# Fitting a helical minibinder to the strands of a DUF503 protein

A surface of β-strands lined with valine, isoleucine, alanine and glycine poses a problem of fit: a binder must cover nonpolar groups without crowding them, while accommodating the polar backbone and nearby charges. The target here was a DUF503 domain-containing protein from Chloroflexota. All structures and binding effects were computed, not measured.

Target sequence: MNVAVCALKFRLPENHSLKGKRQIVHSITGRLQNRFHVTAAEVEGQGLWQVCTIGIACVSNCGEHARETIEHAVAFVVEGYPDIEVLGVRMEVIPVD

Starting binder: MPSSPSSSSEEEAEKKALEFLERVKRGELPEEGFREFFKAFADEADNLSDEQRLKLARVLLRAYEAFKRLLARR

Folding the sequences together gives this model.
């Protein structure tokens, strides 16, 4: 069994309120969880209006499948939210026995 | 009985994982985003066998530790 985890950090240069950011984050995390077998939430920077770090996790029997799922989830966000500016994507795959 | 130095690293890791699961269930993680992230899993743990709960606890702890590494400034 493997766990893939990802920290997706991005800017929202068009956003002008904390409420607006929370709506965007809720949209992103909800769609990720509906479209992919992942858990997603904002894990850092909750008080910032224009910066967000979303944590994504996927569990699979195959580490490459878990990584691929995370990669597809990140691409979905980037393609679906063209106004975000990606600052970084960091990922780790961990075997769990 | 005092903790044994002959306890395997696996046995200590199992204790740590189960303690982490209980912290999650009590909402005791310092990071607000991680409380929500892990709580749904912790709520499901009550429906699991002891063996399945241990597997879940290991997964959650490993994921948390990995996130902390990914978020580290260094």
């Amino acid at each position: 069994m493997n766990v893939a985890v990802c920290a997706l950090k991005f800017r929202l240069p068009e956003n002008h309120s904390l409420k607006g950011k929370r709506q965007i984050v809720h949209s992103i995390t909800g769609r990720l969880q509906n479209r992919f077998h992942v858990t997603a939430a904002e894990v850092e920077g909750q008080g910032l209006w224009q910066v967000c770090t979303i944590g994504i996790a996927c569990v699979s029997n195959c580490g490459e499948h878990a990584r691929e799922t995370i990669e597809h989830a990140v691409a979905f966000v980037v393609e679906g939210y063209p106004d975000i500016e990606v600052l970084g994507v960091r990922m780790e795959v961990i075997p769990v026995d | 009985m005092p903790s044994s130095p002959s306890s395997s690293s696996e046995e200590e890791a199992e204790k740590k994982a189960l303690e982490f699961l209980e912290r999650v269930k009590r909402g005791e993680l310092p990071e607000e985003g991680f409380r929500e992230f892990f709580k749904a899993f912790a709520d499901e743990a009550d429906n699991l066998s002891d063996e399945q709960r241990l597997k879940l606890a290991r997964v959650l702890l490993r994921a948390y530790e990995a996130f902390k590494r990914l978020l580290a400034r260094r």

The binder approached with two helices. From helix 2, Phe34 met target Val43, and Phe37 covered target Thr39, Ala40, Ala41, Gly55 and Ala57. From helix 3, Val59, Arg62, Ala66, Phe67 and Leu70 lay across a patch including target Val3, Val5, Ile94 and Val96, while Arg69 formed a salt bridge with target Glu92.

Every mutation below was in the binder. Each trial was made from, and compared with, the best design so far, called the reference.

## The inner face of helix 3

Trial 1 combined p.Ala63Met, p.Ala66Tyr and p.Leu71Gln, and predicted binding was weaker. Ala63 had grazed target Val3 and Val5, Ala66 had rested on Ile94, and Leu71 on Val43. The variant could not be placed reliably, so crowding by the enlarged side chains was only a possibility. The starting design remained the reference.

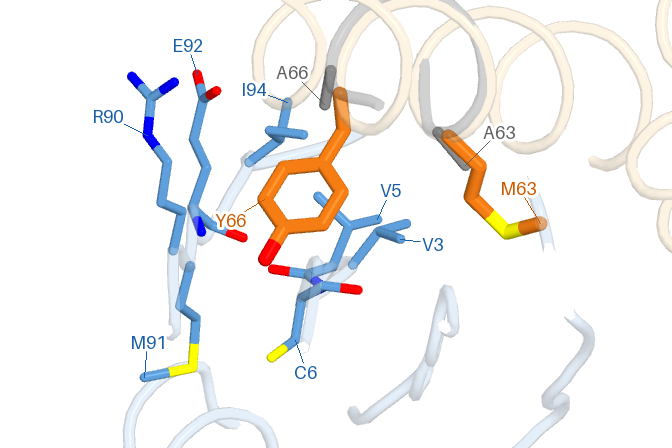
Mutations p.Ala66Tyr and p.Ala63Met, laid onto the earlier pose near target Val3, Val5 and Ile94, with old side chains gray, new ones orange and target residues blue. In every panel, a dashed line is a polar contact in that particular model; some don't hold up in repeat predictions, and the text doesn't count them.

## Helix 2 and the interface rim

In trial 2, p.Phe37Leu was predicted to be beneficial. Leucine gave up the ring's contacts with target Gly55 and Ala57, kept Thr39, Ala40 and Ala41, and gained a backbone hydrogen bond to Thr39. The smaller side chain probably let the helix settle against that strand. This became the reference.

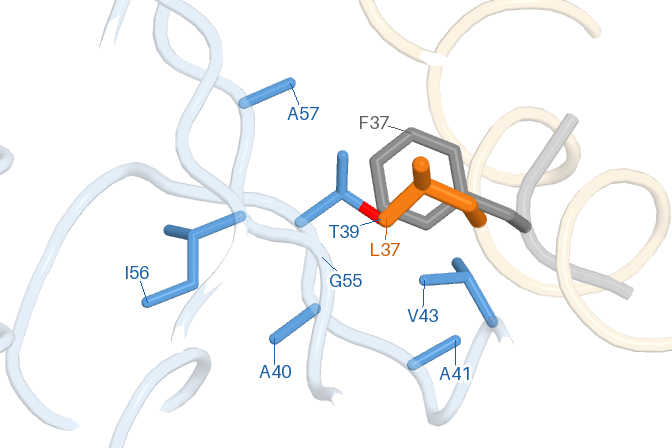
Mutation p.Phe37Leu beside target Thr39, Ala40 and Ala41.

Trial 3 added p.Ala40Lys and p.Arg74Gln, together expected to enhance affinity. Neither position had held a steady contact; now Lys40 brushed target Val38, and Gln74 brushed Lys9, Glu44 and Arg90. Removing a positive charge near target Lys9 and Arg90 may have eased repulsion, but neither mutation was tested alone. Both were carried forward.

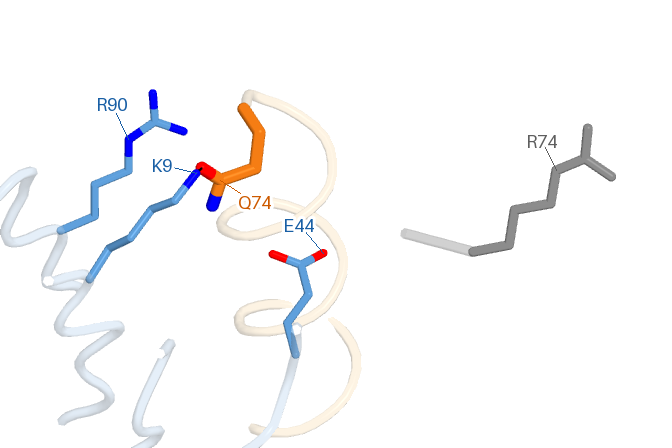
Mutation p.Arg74Gln near target Lys9, Glu44 and Arg90, with the old binder laid onto the new pose.

Trial 4, p.Gly33Ser, was expected to hurt badly and was dropped. Glycine had skimmed target Ala41, Glu42, Val43 and Gln46. Serine pressed against Val43, and binder Arg73 lost its backbone hydrogen bond to target Arg90. Even a small side chain here may have shifted the whole binder.

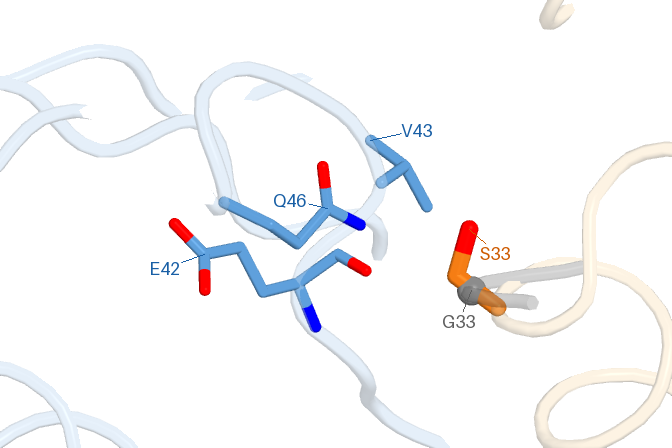
Mutation p.Gly33Ser beside target Glu42, Val43 and Gln46.

With p.Leu37Pro and p.Arg62Tyr in trial 5, predicted binding was far weaker, and the reference stood. Leu37 had engaged the target's Thr39 strand, while Arg62 had touched Ile94 and hydrogen-bonded to the Pro95 backbone. No trustworthy arrangement emerged. Proline disrupts helices and tyrosine lacks arginine's flexible reach, so either could have been responsible.

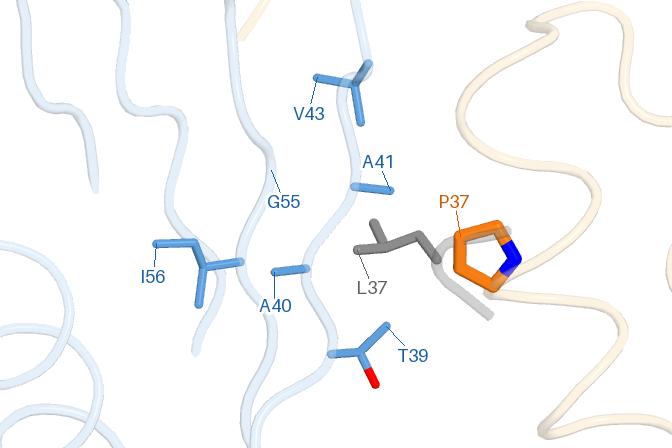
Mutation p.Leu37Pro near target Thr39, Ala40 and Ala41.

## The central contacts of both helices

Trial 6 tested p.Ala63Leu, which was predicted to be strongly deleterious and was discarded. Alanine had lightly touched target Val3, Val5 and Ile94; leucine lodged against Val3 and Ala57. Binder Ala66 gained target Val5, but Arg62 lost Ile94, suggesting that the extra bulk displaced helix 3.

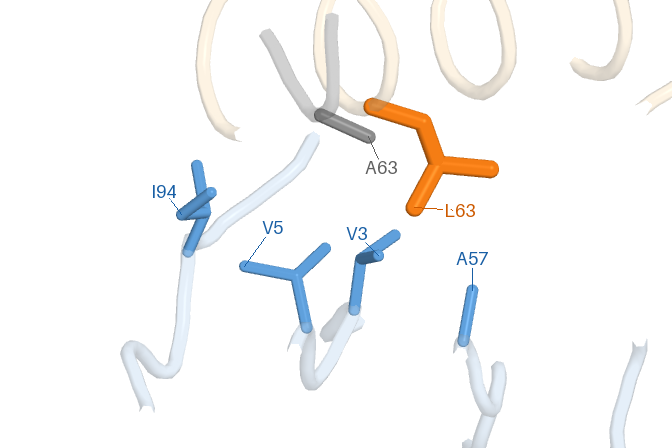
Mutation p.Ala63Leu among target Val3, Val5, Ala57 and Ile94.

In trial 7, p.Leu37Gly, p.Arg58Lys and p.Leu71Ile were expected to reduce affinity sharply, and none was kept. Arg58 had only grazed target Val96 and Asp97, whereas Leu71 had covered Val43 and Glu44. The variant's position was uncertain. Glycine removed the side chain covering target Thr39 to Ala41, a plausible but unisolated cause.

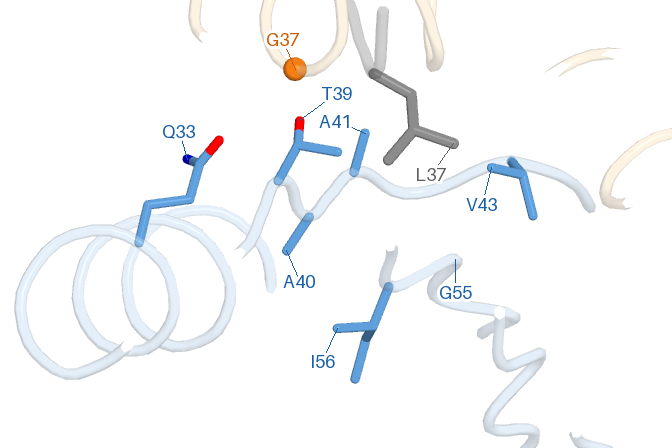
Mutation p.Leu37Gly near target Thr39, Ala40 and Ala41.

Trial 8 joined p.Gly33Ser, p.Arg62Lys and p.Leu70Ile; predicted binding was much weaker, leaving the reference unchanged. Ser33 hydrogen-bonded to target Gln46 and the Glu42 and Val43 backbone. Lys62 kept Ile94 and gained Val96 but lost the Pro95 bond. Ile70 retained leucine's contacts and added Val5 and Cys6. These gains did not explain the result, although Ser33 had already been unfavorable alone.

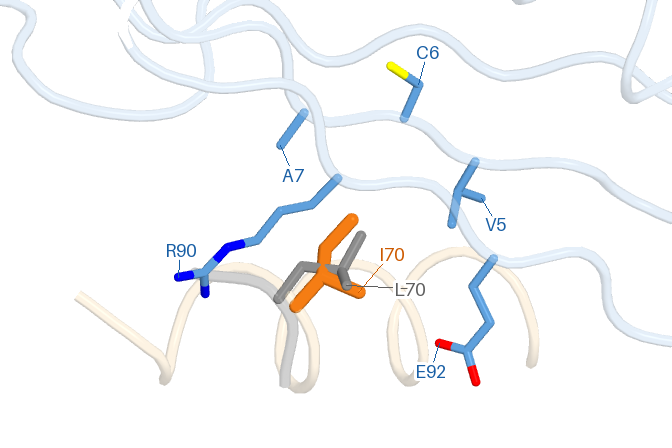
Mutation p.Leu70Ile beside target Val5, Cys6, Ala7 and Arg90.

Trial 9, p.Ala63Ser, was predicted to be neutral and was not adopted. Like alanine, serine brushed target Val3 and Val5, though no longer Ile94, and binder Leu70 gained target Met91. Set beside the leucine result, this suggested that size mattered more than polarity here.

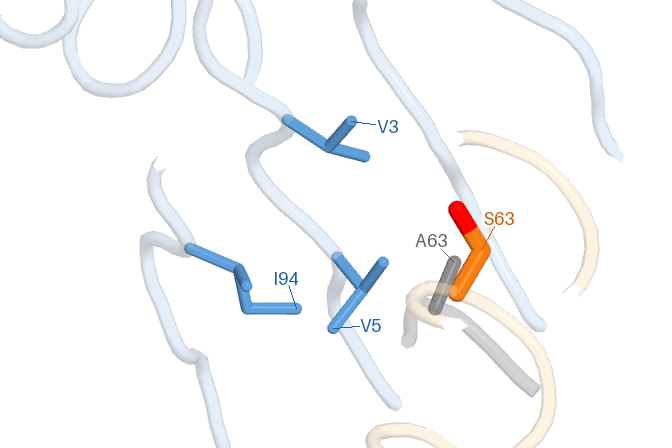
Mutation p.Ala63Ser near target Val3, Val5 and Ile94.

Trial 10 paired p.Ala63Val with p.Phe67Gln, a combination expected to hurt severely and not retained. Val63 sat more firmly on target Val5 and Ile94, but Gln67 lost the ring's hold on Val5, Gly55 and Ala57. Binder Leu70 and Arg73 also lost their backbone hydrogen bonds to target Arg90. Both an uncovered nonpolar patch and crowding at position 63 may have contributed.

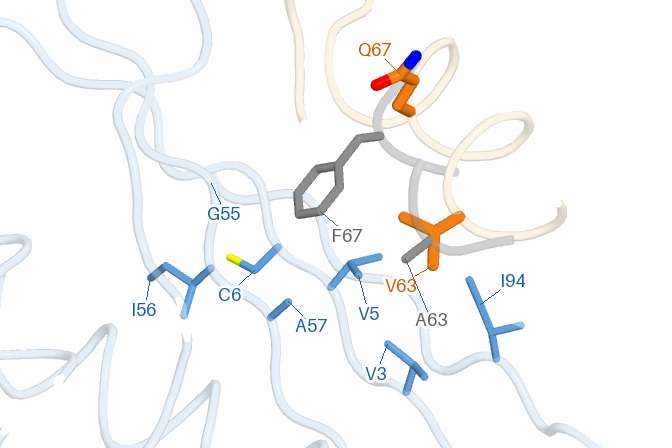
Mutations p.Phe67Gln and p.Ala63Val near target Val5, Gly55, Ala57 and Ile94.

## The target's termini and the Thr39 strand

For trial 11, p.Lys40Glu, p.Lys55Glu and p.Val59Ile were predicted to be highly deleterious, and the reference was kept. Glu40 lost lysine's light touch on target Val38, Glu55 moved from Val96 and Asp97 to Met1, and Ile59 kept valine's partners, Met1, Val3 and Val96. The contacts explained little, though reversing a charge near acidic Asp97 could have been costly.

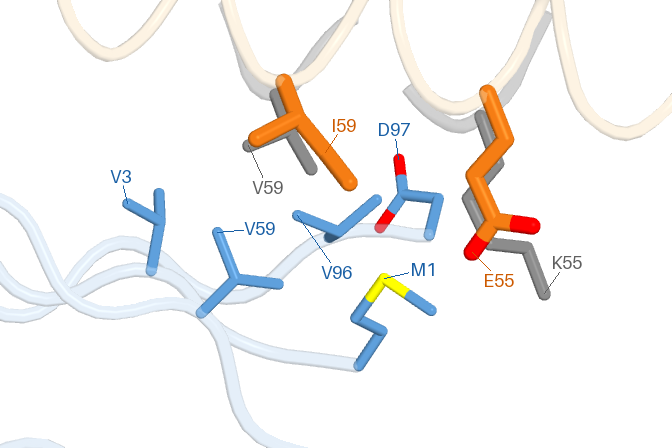
Mutations p.Val59Ile and p.Lys55Glu near target Met1, Val3, Val96 and Asp97.

Trial 12, p.Leu37Ile, was expected to reduce affinity, so leucine stayed. Isoleucine preserved the backbone hydrogen bond to target Thr39 but traded nonpolar contact with that residue for Gly55, and binder Arg73 lost its bond to target Arg90. Branching next to the backbone apparently fitted less well, despite the identical size.

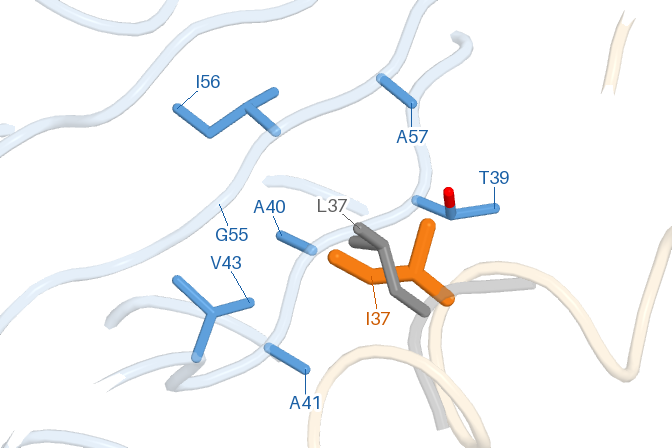
Mutation p.Leu37Ile near target Thr39, Ala40, Ala41 and Gly55.

In trial 13, p.Val59Ile and p.Leu71Lys gave far weaker predicted binding and were set aside. Binder Val59 had covered target Met1, Val3 and Val96, and Leu71 had covered Val43 and Glu44. No dependable docking was obtained; added bulk at the first site or a charge beside Val43 might have been the cause.

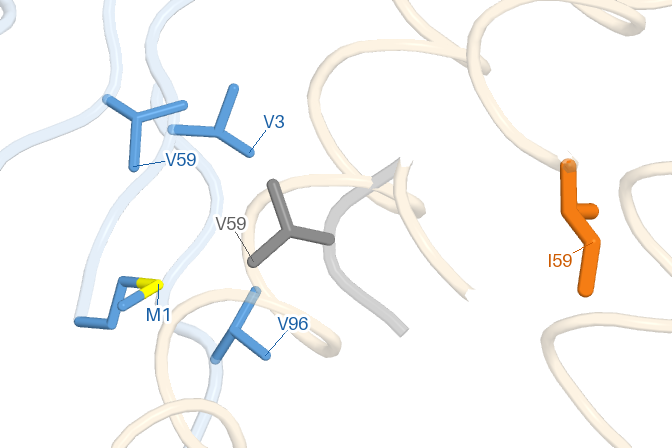
Mutation p.Val59Ile, laid onto the earlier pose near target Met1, Val3 and Val96.

## Around the ends of the helices

Trial 14 introduced p.Ser8Pro, p.Phe41Met and p.Arg58Met, which were expected to help. Position 8 stayed clear of the target. Met41 only grazed target Thr39 and Val59, where phenylalanine had sat firmly, and Met58 brushed Val96 but no longer Asp97. Binder Leu71 lost target Glu44. These lighter contacts did not account for the gain, and all three mutations entered the reference.

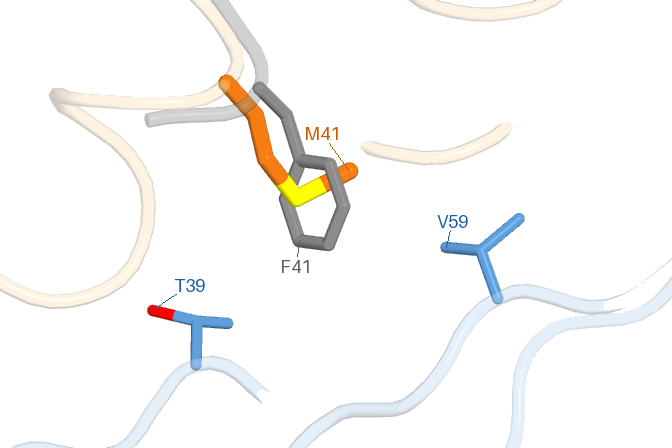
Mutation p.Phe41Met beside target Thr39 and Val59.

Trial 15 combined p.Gly33Ser, p.Glu44Lys and p.Lys55Glu, was predicted to be strongly deleterious, and was not kept. Ser33 hydrogen-bonded to target Gln46 and the Glu42 backbone, Lys44 made no steady contact, and Glu55 settled against Met1. Binder Met41 gained firmer contact with target Val59, while Arg62 lost Val96. Serine's bonds again seemed unable to offset its bulk, though Glu55 may have contributed.

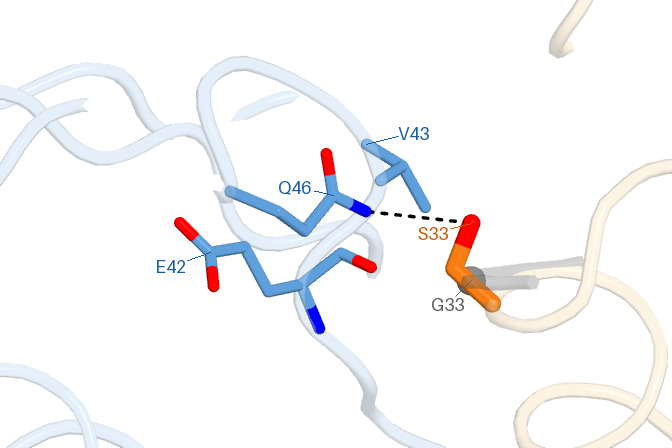
Mutation p.Gly33Ser near target Glu42, Val43 and Gln46.

Trial 16 tested p.Glu44Lys alone, and predicted binding was essentially unchanged. Neither side chain held on to the target, although binder Arg73 gained contact with target Arg90. This pointed to the other mutations as the cause of the preceding loss. The reference stood.

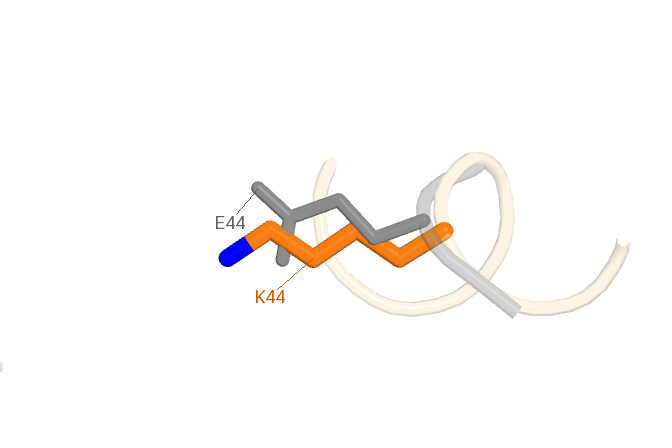
Mutation p.Glu44Lys, with no target residue close enough to be drawn.

## What the target asks of a binder

The best design came from trial 14 and carried p.Ser8Pro, p.Phe37Leu, p.Ala40Lys, p.Phe41Met, p.Arg58Met and p.Arg74Gln. Its interface was modelled confidently, and its predicted binding was far stronger than that of the starting design.

Final binder: MPSSPSSPSEEEAEKKALEFLERVKRGELPEEGFRELFKKMADEADNLSDEQRLKLAMVLLRAYEAFKRLLARQ

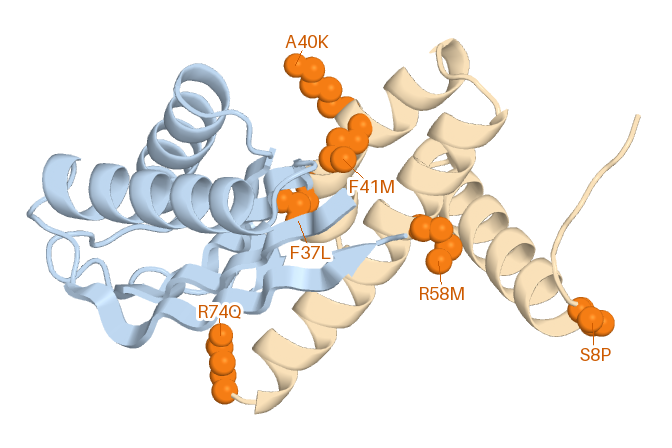
The final complex, with the target pale blue, the binder pale orange and side chains differing from the start as orange spheres.

The predictions favored close nonpolar coverage of the strands. On helix 2, binder Phe34 covered target Val43, Glu36 lay against Ala41, and position 37 did best as leucine, with its backbone bonded to Thr39. On helix 3, binder Val59 covered target Met1, Val3 and Val96; Arg62 and Ala66 met Ile94; aromatic Phe67 spanned Val5 and Gly55 to Ala57; Leu70 met Val5, Ala7 and Arg90; and Leu71 met Val43. Binder Arg69 supplied the salt bridge to target Glu92.

The predictions also favored leaving room, with glycine at binder position 33 and alanine or serine at 63. They argued against added bulk at either site and, less certainly because these mutations came in groups, against polar residues at 67 or 71, isoleucine at 59 and glutamate at 55. Fit appeared to matter more than extra contacts.